# Side-chain substitutions in a minibinder against ribosomal protein bL9

The target is large ribosomal subunit protein bL9 from Lactococcus lactis subsp. cremoris.

Target sequence: MKVVFLEDVKGQGKKGQIKEVPTGYAQNFLIKKNLAKVATAAALSEVKGQAKAKEKEEAEFLAEAKALKEVLEKDETVVEIKMKVGQTGHTFGAVDKADIAKALKSQFGLKLDKRKIQLINKIQALGTKDVPVKLHRDVTAVVKVKISEA

Starting binder, 70 residues: SKAARALLRMKFLAGLLYLRQQIGDNKNGSPENLFYKKLEKQLKRAFKIFGKNYDKGKAAYEKVEAAVDQ

Computed backbone of the complex, before any changes:
């Protein structure tokens, strides 16, 4: 029986693949669980349409990530965090990913997953630091974080 | 204003990226996965409305934001 896969099935086929499989396996497992369809002209057209729609959606998200990168990297876009400093000029405590995510939300209203903020070491000094933020698999924005005295 | 529109556009973009992350972090078909997929669809619709009417787009954005925060 010739089927078109609707989802990846380990060891059997990838989404969108057309394959001849045993009829019992196709009817009692693949089709019953909505993992594949009989490879009719209508089924193939539907699968191709869904793949094309997914590609368009992914292209749109890439373009949107690039647009957000451009806005975040403008000279005037600076995340400011105020900290108390000791006699030596070092801050009390440190600024971490969570603090940067909170500042982005409070100052710009941007809800970003803190796990996308690529901060290697917590910030313990005044000044401006360039902090990479992963917006998309292929897009990283460098956000300026300014630590100033309260 | 031009500044308010630019900020709201940035909020839409960040929100869409956030929801895509949440969809990917949750098992396909789980209650959380389906919830975030529904919100992503709503946010995409709101972003289209924003392109035509700022006030309606802003109101629609705020509804999705409130649902995300619950």
């Amino acid at each position: 029986m010739k089927v078109v896969f609707l989802e990846d099935v380990k060891g059997q086929g990838k989404k969108g693949q057309i394959k001849e499989v045993p009829t019992g396996y196709a009817q009692n497992f693949l089709i019953k669980k909505n993992l594949a369809k009989v490879a009719t002209a209508a089924a193939l057209s539907e699968v191709k349409g869904q793949a094309k729609a997914k590609e368009k959606e992914e292209a749109e998200f890439l373009a949107e990530a690039k647009a957000l990168k451009e806005v975040l990297e403008k000279d005037e876009t600076v995340v400011e965090i105020k900290m108390k400093v000791g006699q030596t000029g070092h801050t009390f405590g440190a600024v971490d990913k969570a603090d940067i995510a909170k500042a982005l939300k409070s100052q710009f209203g941007l809800k970003l997953d803190k796990r996308k903020i690529q901060l290697i070491n917590k910030i313990q000094a005044l000044g401006t630091k360039d902090v990479p933020v992963k917006l998309h698999r292929d897009v990283t924005a460098v956000v300026k974080v300014k630590i100033s005295e309260a | 204003s031009k500044a308010a529109r630019a900020l709201l556009r940035m909020k839409f973009l960040a929100g869409l990226l956030y929801l895509r992350q949440q969809i990917g972090d949750n098992k396909n078909g789980s209650p959380e996965n389906l919830f975030y997929k529904k919100l992503e669809k709503q946010l995409k619709r709101a972003f289209k409305i924003f392109g035509k009417n700022y006030d309606k787009g802003k109101a629609a954005y705020e509804k999705v934001e409130a649902a995300v925060d619950q």

The site has two adjoining parts. A helical face of the target presents Phe61, Ala65, Ala67, Leu68 and Val71 beside the acidic Glu57, Glu60 and Glu64. Next to it, a loop from Gly109 to Asp113 follows Phe108, with Lys105, Arg115, Lys116 and Leu135 nearby. Binder helix 1 lies across both parts, while helices 2 and 3 touch the edges.

All structures and effects on binding described here come from computation, and none has been measured. Each mutant is compared with the parent, meaning the best design so far.

## The helical face and its hydrophobic patch

Arg20→Met replaces a helix 1 arginine that rests against target Phe61. The modelled interface deteriorates sharply, and the mutant cannot be placed reliably on the target. Methionine could plausibly cover an aromatic ring too, so the likely loss is a polar group near the target's glutamates.

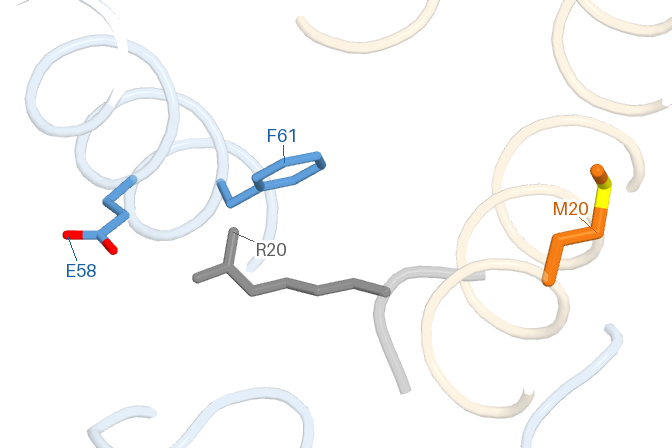
Arg20→Met laid onto the parent's pose near target Glu58 and Phe61, with the old side chain gray, the new one orange and target residues blue. Here and below, any dashes link polar atoms that lie close in one sampled model; the text counts only contacts that most of the models share.

Binder Leu17, a turn away, touches target Ala65 and Leu135. With Leu17→Met, the modelled interface is essentially unchanged. Methionine keeps both contacts and reaches target Leu68, but binder Met10 loses that same residue, so the packing may simply be redistributed.

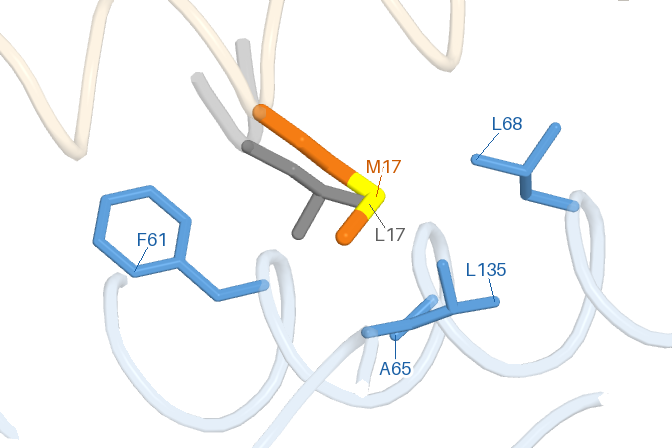
Leu17→Met among target Phe61, Ala65, Leu68 and Leu135.

On helix 2, Lys44→Leu removes a lysine that forms a salt bridge with target Glu57 and leans on Phe61. The modelled interface holds steady. Leucine finds no lasting partner, while binder Glu40 no longer sits close to Glu57. Relief of that repulsion may offset the lost bridge.

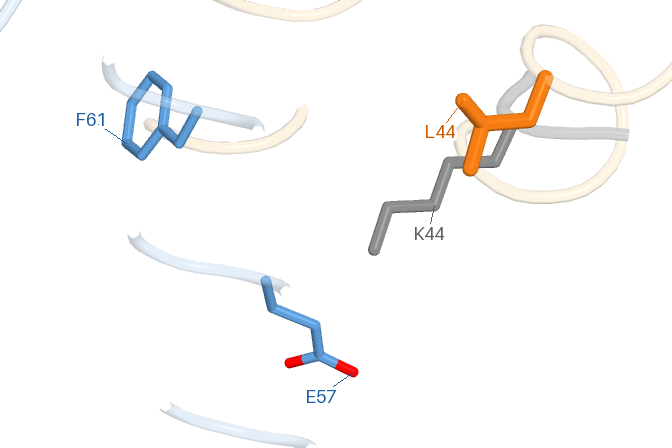
Lys44→Leu beside target Glu57 and Phe61.

Ala14→Leu enlarges a helix 1 residue tucked against target Leu110 and Leu112. Here the modelled interface deteriorates. The leucine touches Leu68 and Leu110 but not Leu112. Elsewhere, binder Leu7 leaves target Phe108, and binder Asp69 gains a salt bridge to target Lys105. The extra bulk probably shifts how the helix sits.

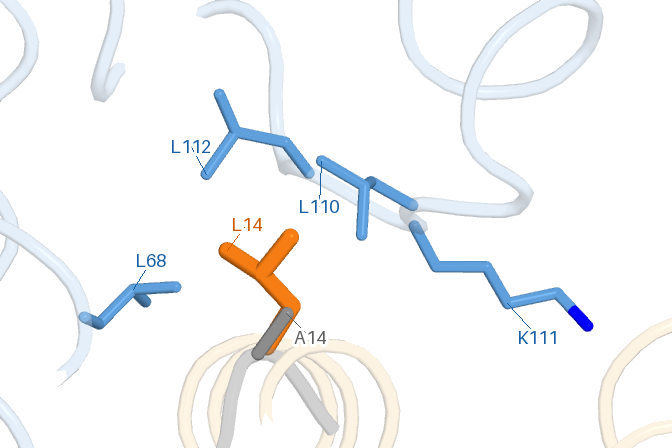
Ala14→Leu with target Leu68, Leu110, Lys111 and Leu112.

Leu16→Tyr puts an aromatic ring where a helix 1 leucine meets target Phe61. This makes little difference to the modelled interface. Tyrosine lies against target Glu64 instead, binder Leu17 also reaches Glu64, and binder Met10 loses target Leu68. The position seems to have room for a different shape.

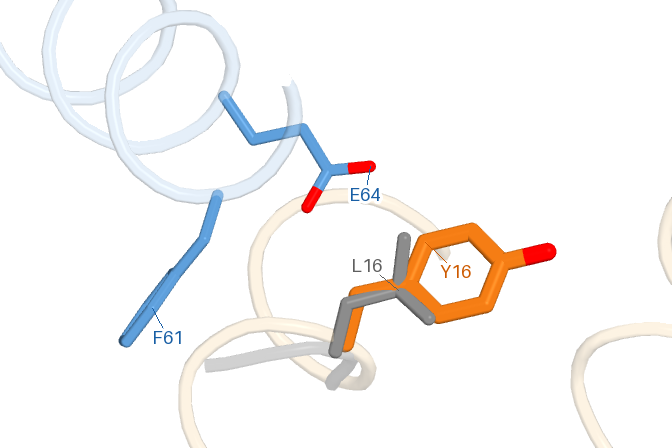
Leu16→Tyr near target Phe61 and Glu64.

Arg20→Leu offers target Phe61 a branched hydrocarbon in place of the arginine that touches it. The result is a severe deterioration of the modelled interface, with no dependable binding arrangement. As with methionine, hydrophobic character alone appears insufficient.

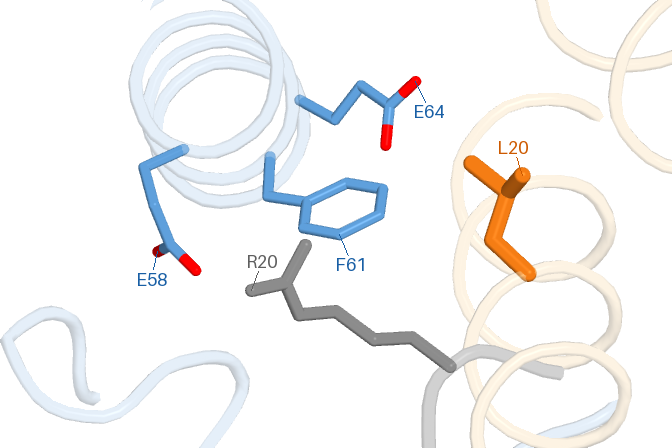
Arg20→Leu with target Glu58, Phe61 and Glu64.

Arg20→Ile exchanges the same Phe61 partner for a side chain that branches next to the backbone. The modelled interface again deteriorates greatly, and the binder's placement is uncertain. There are no reliable new contacts to interpret, but the acidic surroundings of Phe61 may disfavor a nonpolar residue here.

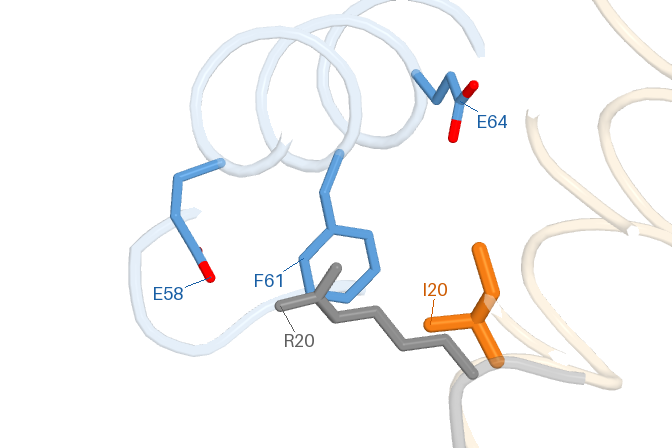
Arg20→Ile with target Glu58, Phe61 and Glu64.

## The loop after Phe108

Lys11→Gln swaps a charge for a neutral amide at a helix 1 position that touches target Gly109. The modelled interface improves, and this mutant becomes the parent. Glutamine keeps Gly109, adds Leu110 and hydrogen-bonds to the backbone of target Phe108. Binder Tyr18 gains target Leu112, while binder Val68 loses target Lys111. The hydrogen bond is a likely source of the gain, since it could fasten the helix to the start of the loop.

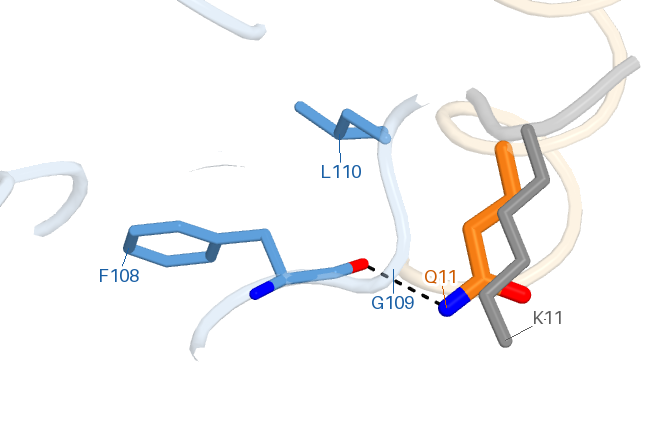
Lys11→Gln beside target Phe108, Gly109 and Leu110.

On helix 3, Glu65→Met gives up a salt bridge with target Lys105. An improvement in the modelled interface follows, and Met65 is carried forward with Gln11. Methionine lies against target Lys111. A lysine's long hydrocarbon stem is a usable packing surface, and covering it may be worth more than a charge pair competing with water.

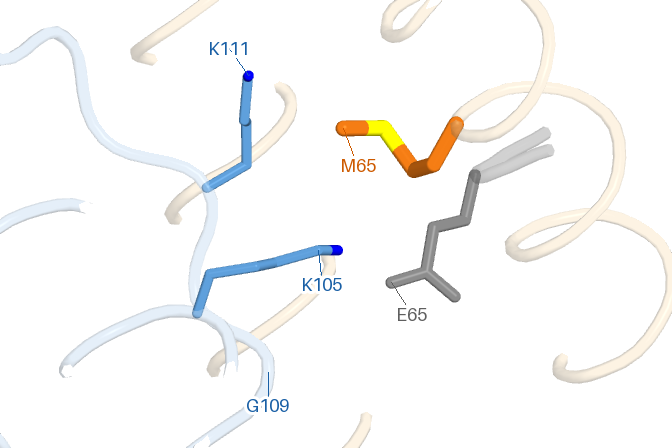
Glu65→Met near target Lys105, Gly109 and Lys111.

Met65→Tyr replaces that methionine, resting on target Lys111, with an aromatic residue. The modelled interface deteriorates, so Met65 stays. Tyrosine only grazes target Lys105, Gly109 and Lys111, although binder Asp69 gains a salt bridge to Lys105. A rigid ring probably follows this surface less well than a flexible chain.

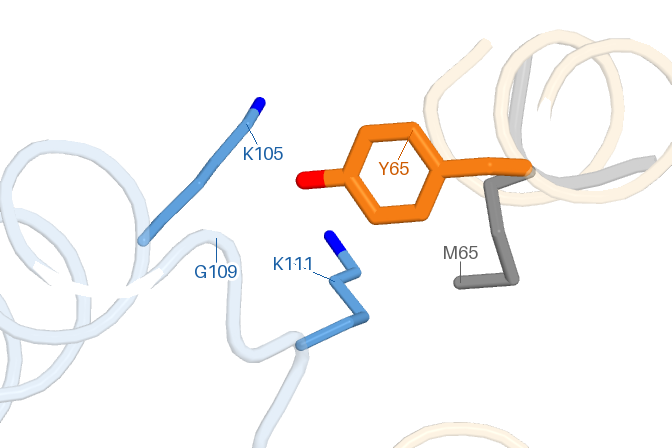
Met65→Tyr near target Lys105, Gly109 and Lys111.

Binder Ala14 touches target Leu110 in the current parent. Under Ala14→Tyr, the modelled interface deteriorates heavily. The ring reaches target Leu68, Leu110 and Leu112, and binder Met10 gains target Phe108, so the contacts alone do not explain the result. Taken with the leucine mutant, it suggests a tight space where a small residue lets the helix sit close.

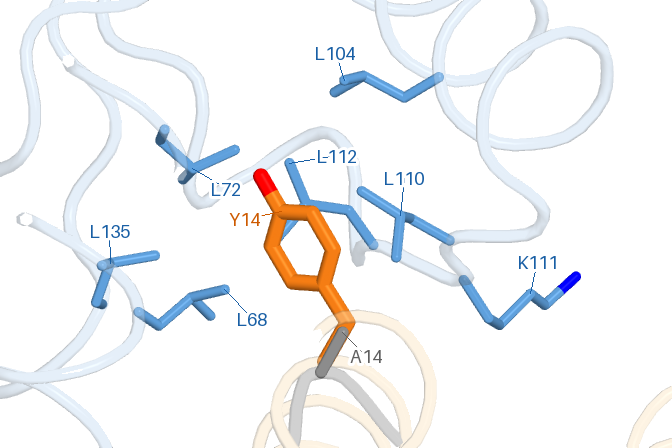
Ala14→Tyr among target residues including Leu68, Leu110, Leu112 and Leu135.

## Polar contacts along helix 1

Arg20→His alters an arginine that, in this parent, both touches target Phe61 and forms a salt bridge with Glu64. The modelled interface stays about level, and Arg20 is retained. Histidine keeps Phe61 without the bridge. Binder Leu16 and Leu17 now touch Glu64, and binder Lys44 loses its bridge to target Glu57. A salt bridge from position 20 thus seems dispensable. What arginine and histidine share, and the aliphatic replacements lack, is a flat polar group that may suit an aromatic ring among acids.

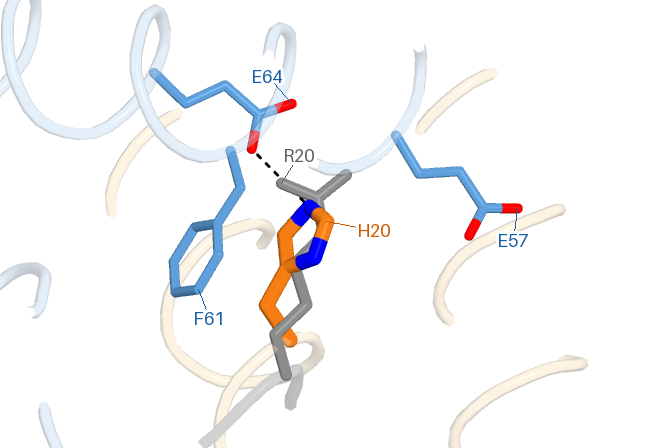
Arg20→His with target Glu57, Phe61 and Glu64.

Gln11→Arg returns a positive charge to the position where glutamine bonds to the target's Phe108 backbone and touches Gly109 and Leu110. No appreciable change appears in the modelled interface. Arginine keeps the hydrogen bond and Gly109, though not Leu110, which suggests that the bond matters more than charge. Gln11 stays.

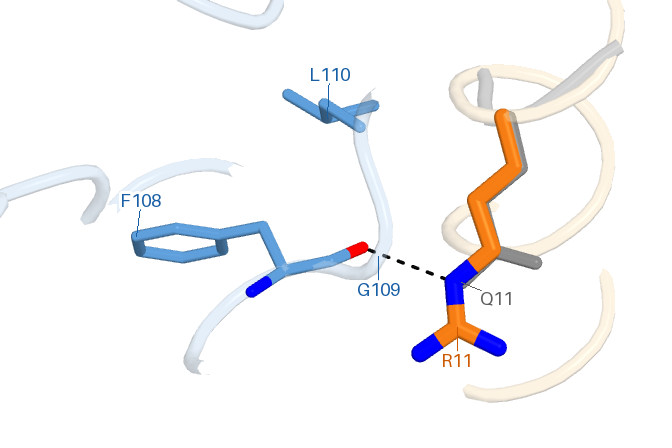
Gln11→Arg beside target Phe108, Gly109 and Leu110.

Tyr18→Arg replaces a ring that lies across target Lys111, Leu112 and Asp113. The modelled interface deteriorates by a wide margin. Arginine holds only Lys111 and forms no salt bridge with Asp113, and binder Gln22 loses its hydrogen bond to that aspartate. The broad ring likely supports both the loop packing and the neighboring polar contact.

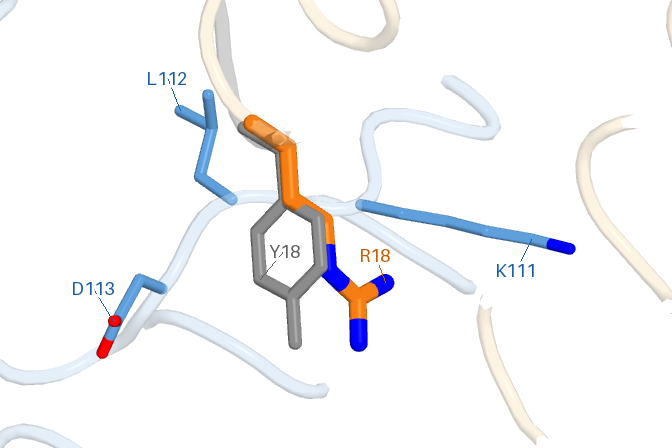
Tyr18→Arg against target Lys111, Leu112 and Asp113.

Binder Asp25 pairs with target Arg115 but also sits near the like-charged Asp113. Asp25→Ile leaves the modelled interface much as it was. Isoleucine makes only glancing contact with either residue, so removing an attraction and a repulsion together may roughly cancel.

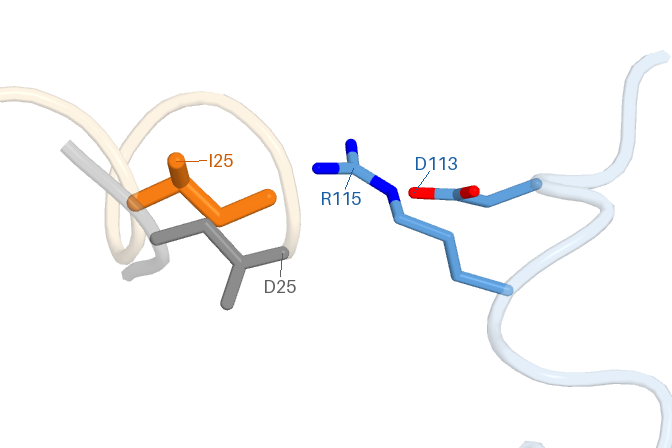
Asp25→Ile near target Asp113 and Arg115.

Ala4→Glu adds a charge near the start of helix 1, where alanine has no persistent contact with the target. The modelled interface neither improves nor deteriorates noticeably. Glutamate finds no partner either, presumably because it lies outside the site.

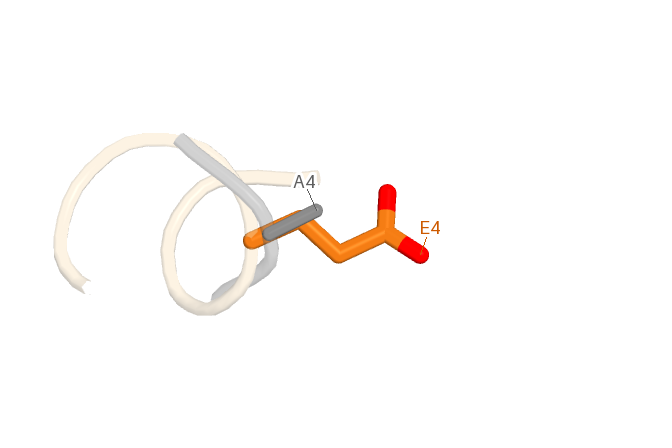
Ala4→Glu, with no target residue close enough to be drawn.

Gln11→Thr shortens the side chain that bonds to the target's Phe108 backbone and meets Gly109 and Leu110. This time the modelled interface deteriorates. Threonine retains only Gly109, while binder Leu17 gains target Glu64. Although polar, threonine is probably too short to make the backbone bond that glutamine and arginine share.

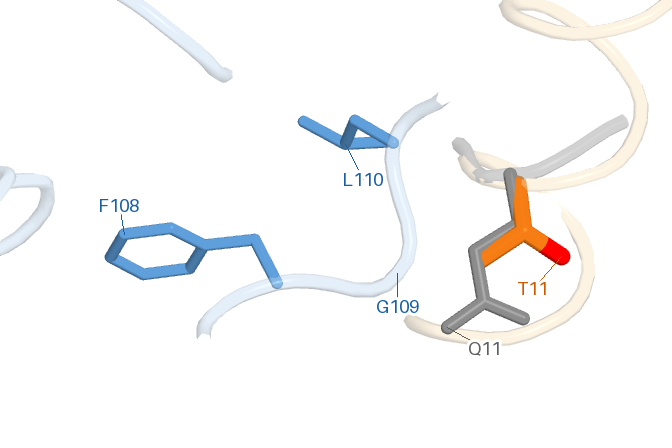
Gln11→Thr beside target Phe108, Gly109 and Leu110.

## The patch around Ala65

Leu17→Val trims a helix 1 residue that now touches target Phe61, Ala65 and Leu68. The modelled interface improves, and the substitution is kept. Valine holds those contacts and adds target Leu135. Binder Ala14 gains target Leu68, binder Leu16 gains target Glu64, and binder Arg20 hydrogen-bonds to the backbone of target Glu57. A compact side chain may let the helix settle more snugly than leucine or methionine allows.

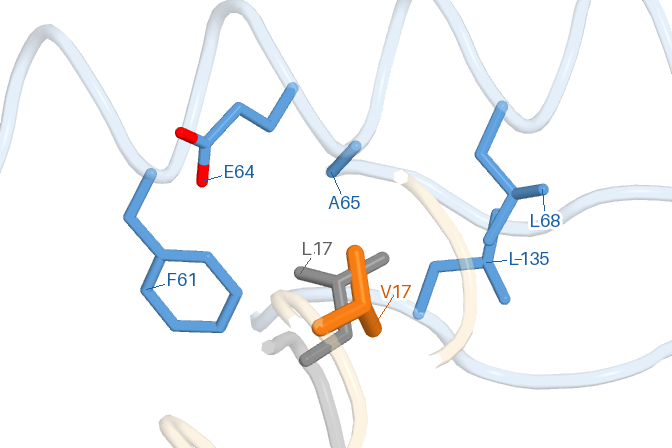
Leu17→Val among target Phe61, Glu64, Ala65, Leu68 and Leu135.

## The whole interface

The best design of the series combines Lys11→Gln, Leu17→Val and Glu65→Met. Its modelled interface is greatly improved over that of the starting binder and is predicted with confidence.

Final binder: SKAARALLRMQFLAGLVYLRQQIGDNKNGSPENLFYKKLEKQLKRAFKIFGKNYDKGKAAYEKVMAAVDQ

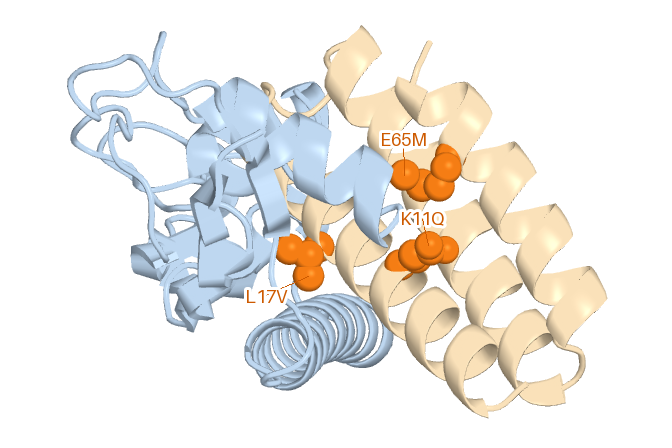
The final complex, with the target pale blue, the binder pale orange and side chains that differ from the start as orange spheres.

The predictions favor a binder whose first helix fits closely against the target's hydrophobic patch. Binder Leu7, Met10 and Leu13 supply packing there, though none was varied. Position 14 does best with a small alanine, position 17 with a compact valine, and position 18 with a tyrosine spread across the target loop.

Around that core, the models prefer glutamine or arginine at binder position 11, able to bond to the target's Phe108 backbone. They favor arginine or histidine at position 20 against target Phe61, and a flexible methionine at position 65 along target Lys111. Binder positions 4, 16, 25 and 44 each tolerate the one substitution tried.

The choices predicted to weaken binding are bulk at position 14, an aliphatic residue at 20, arginine in place of the ring at 18, a short threonine at 11 and tyrosine in place of methionine at 65.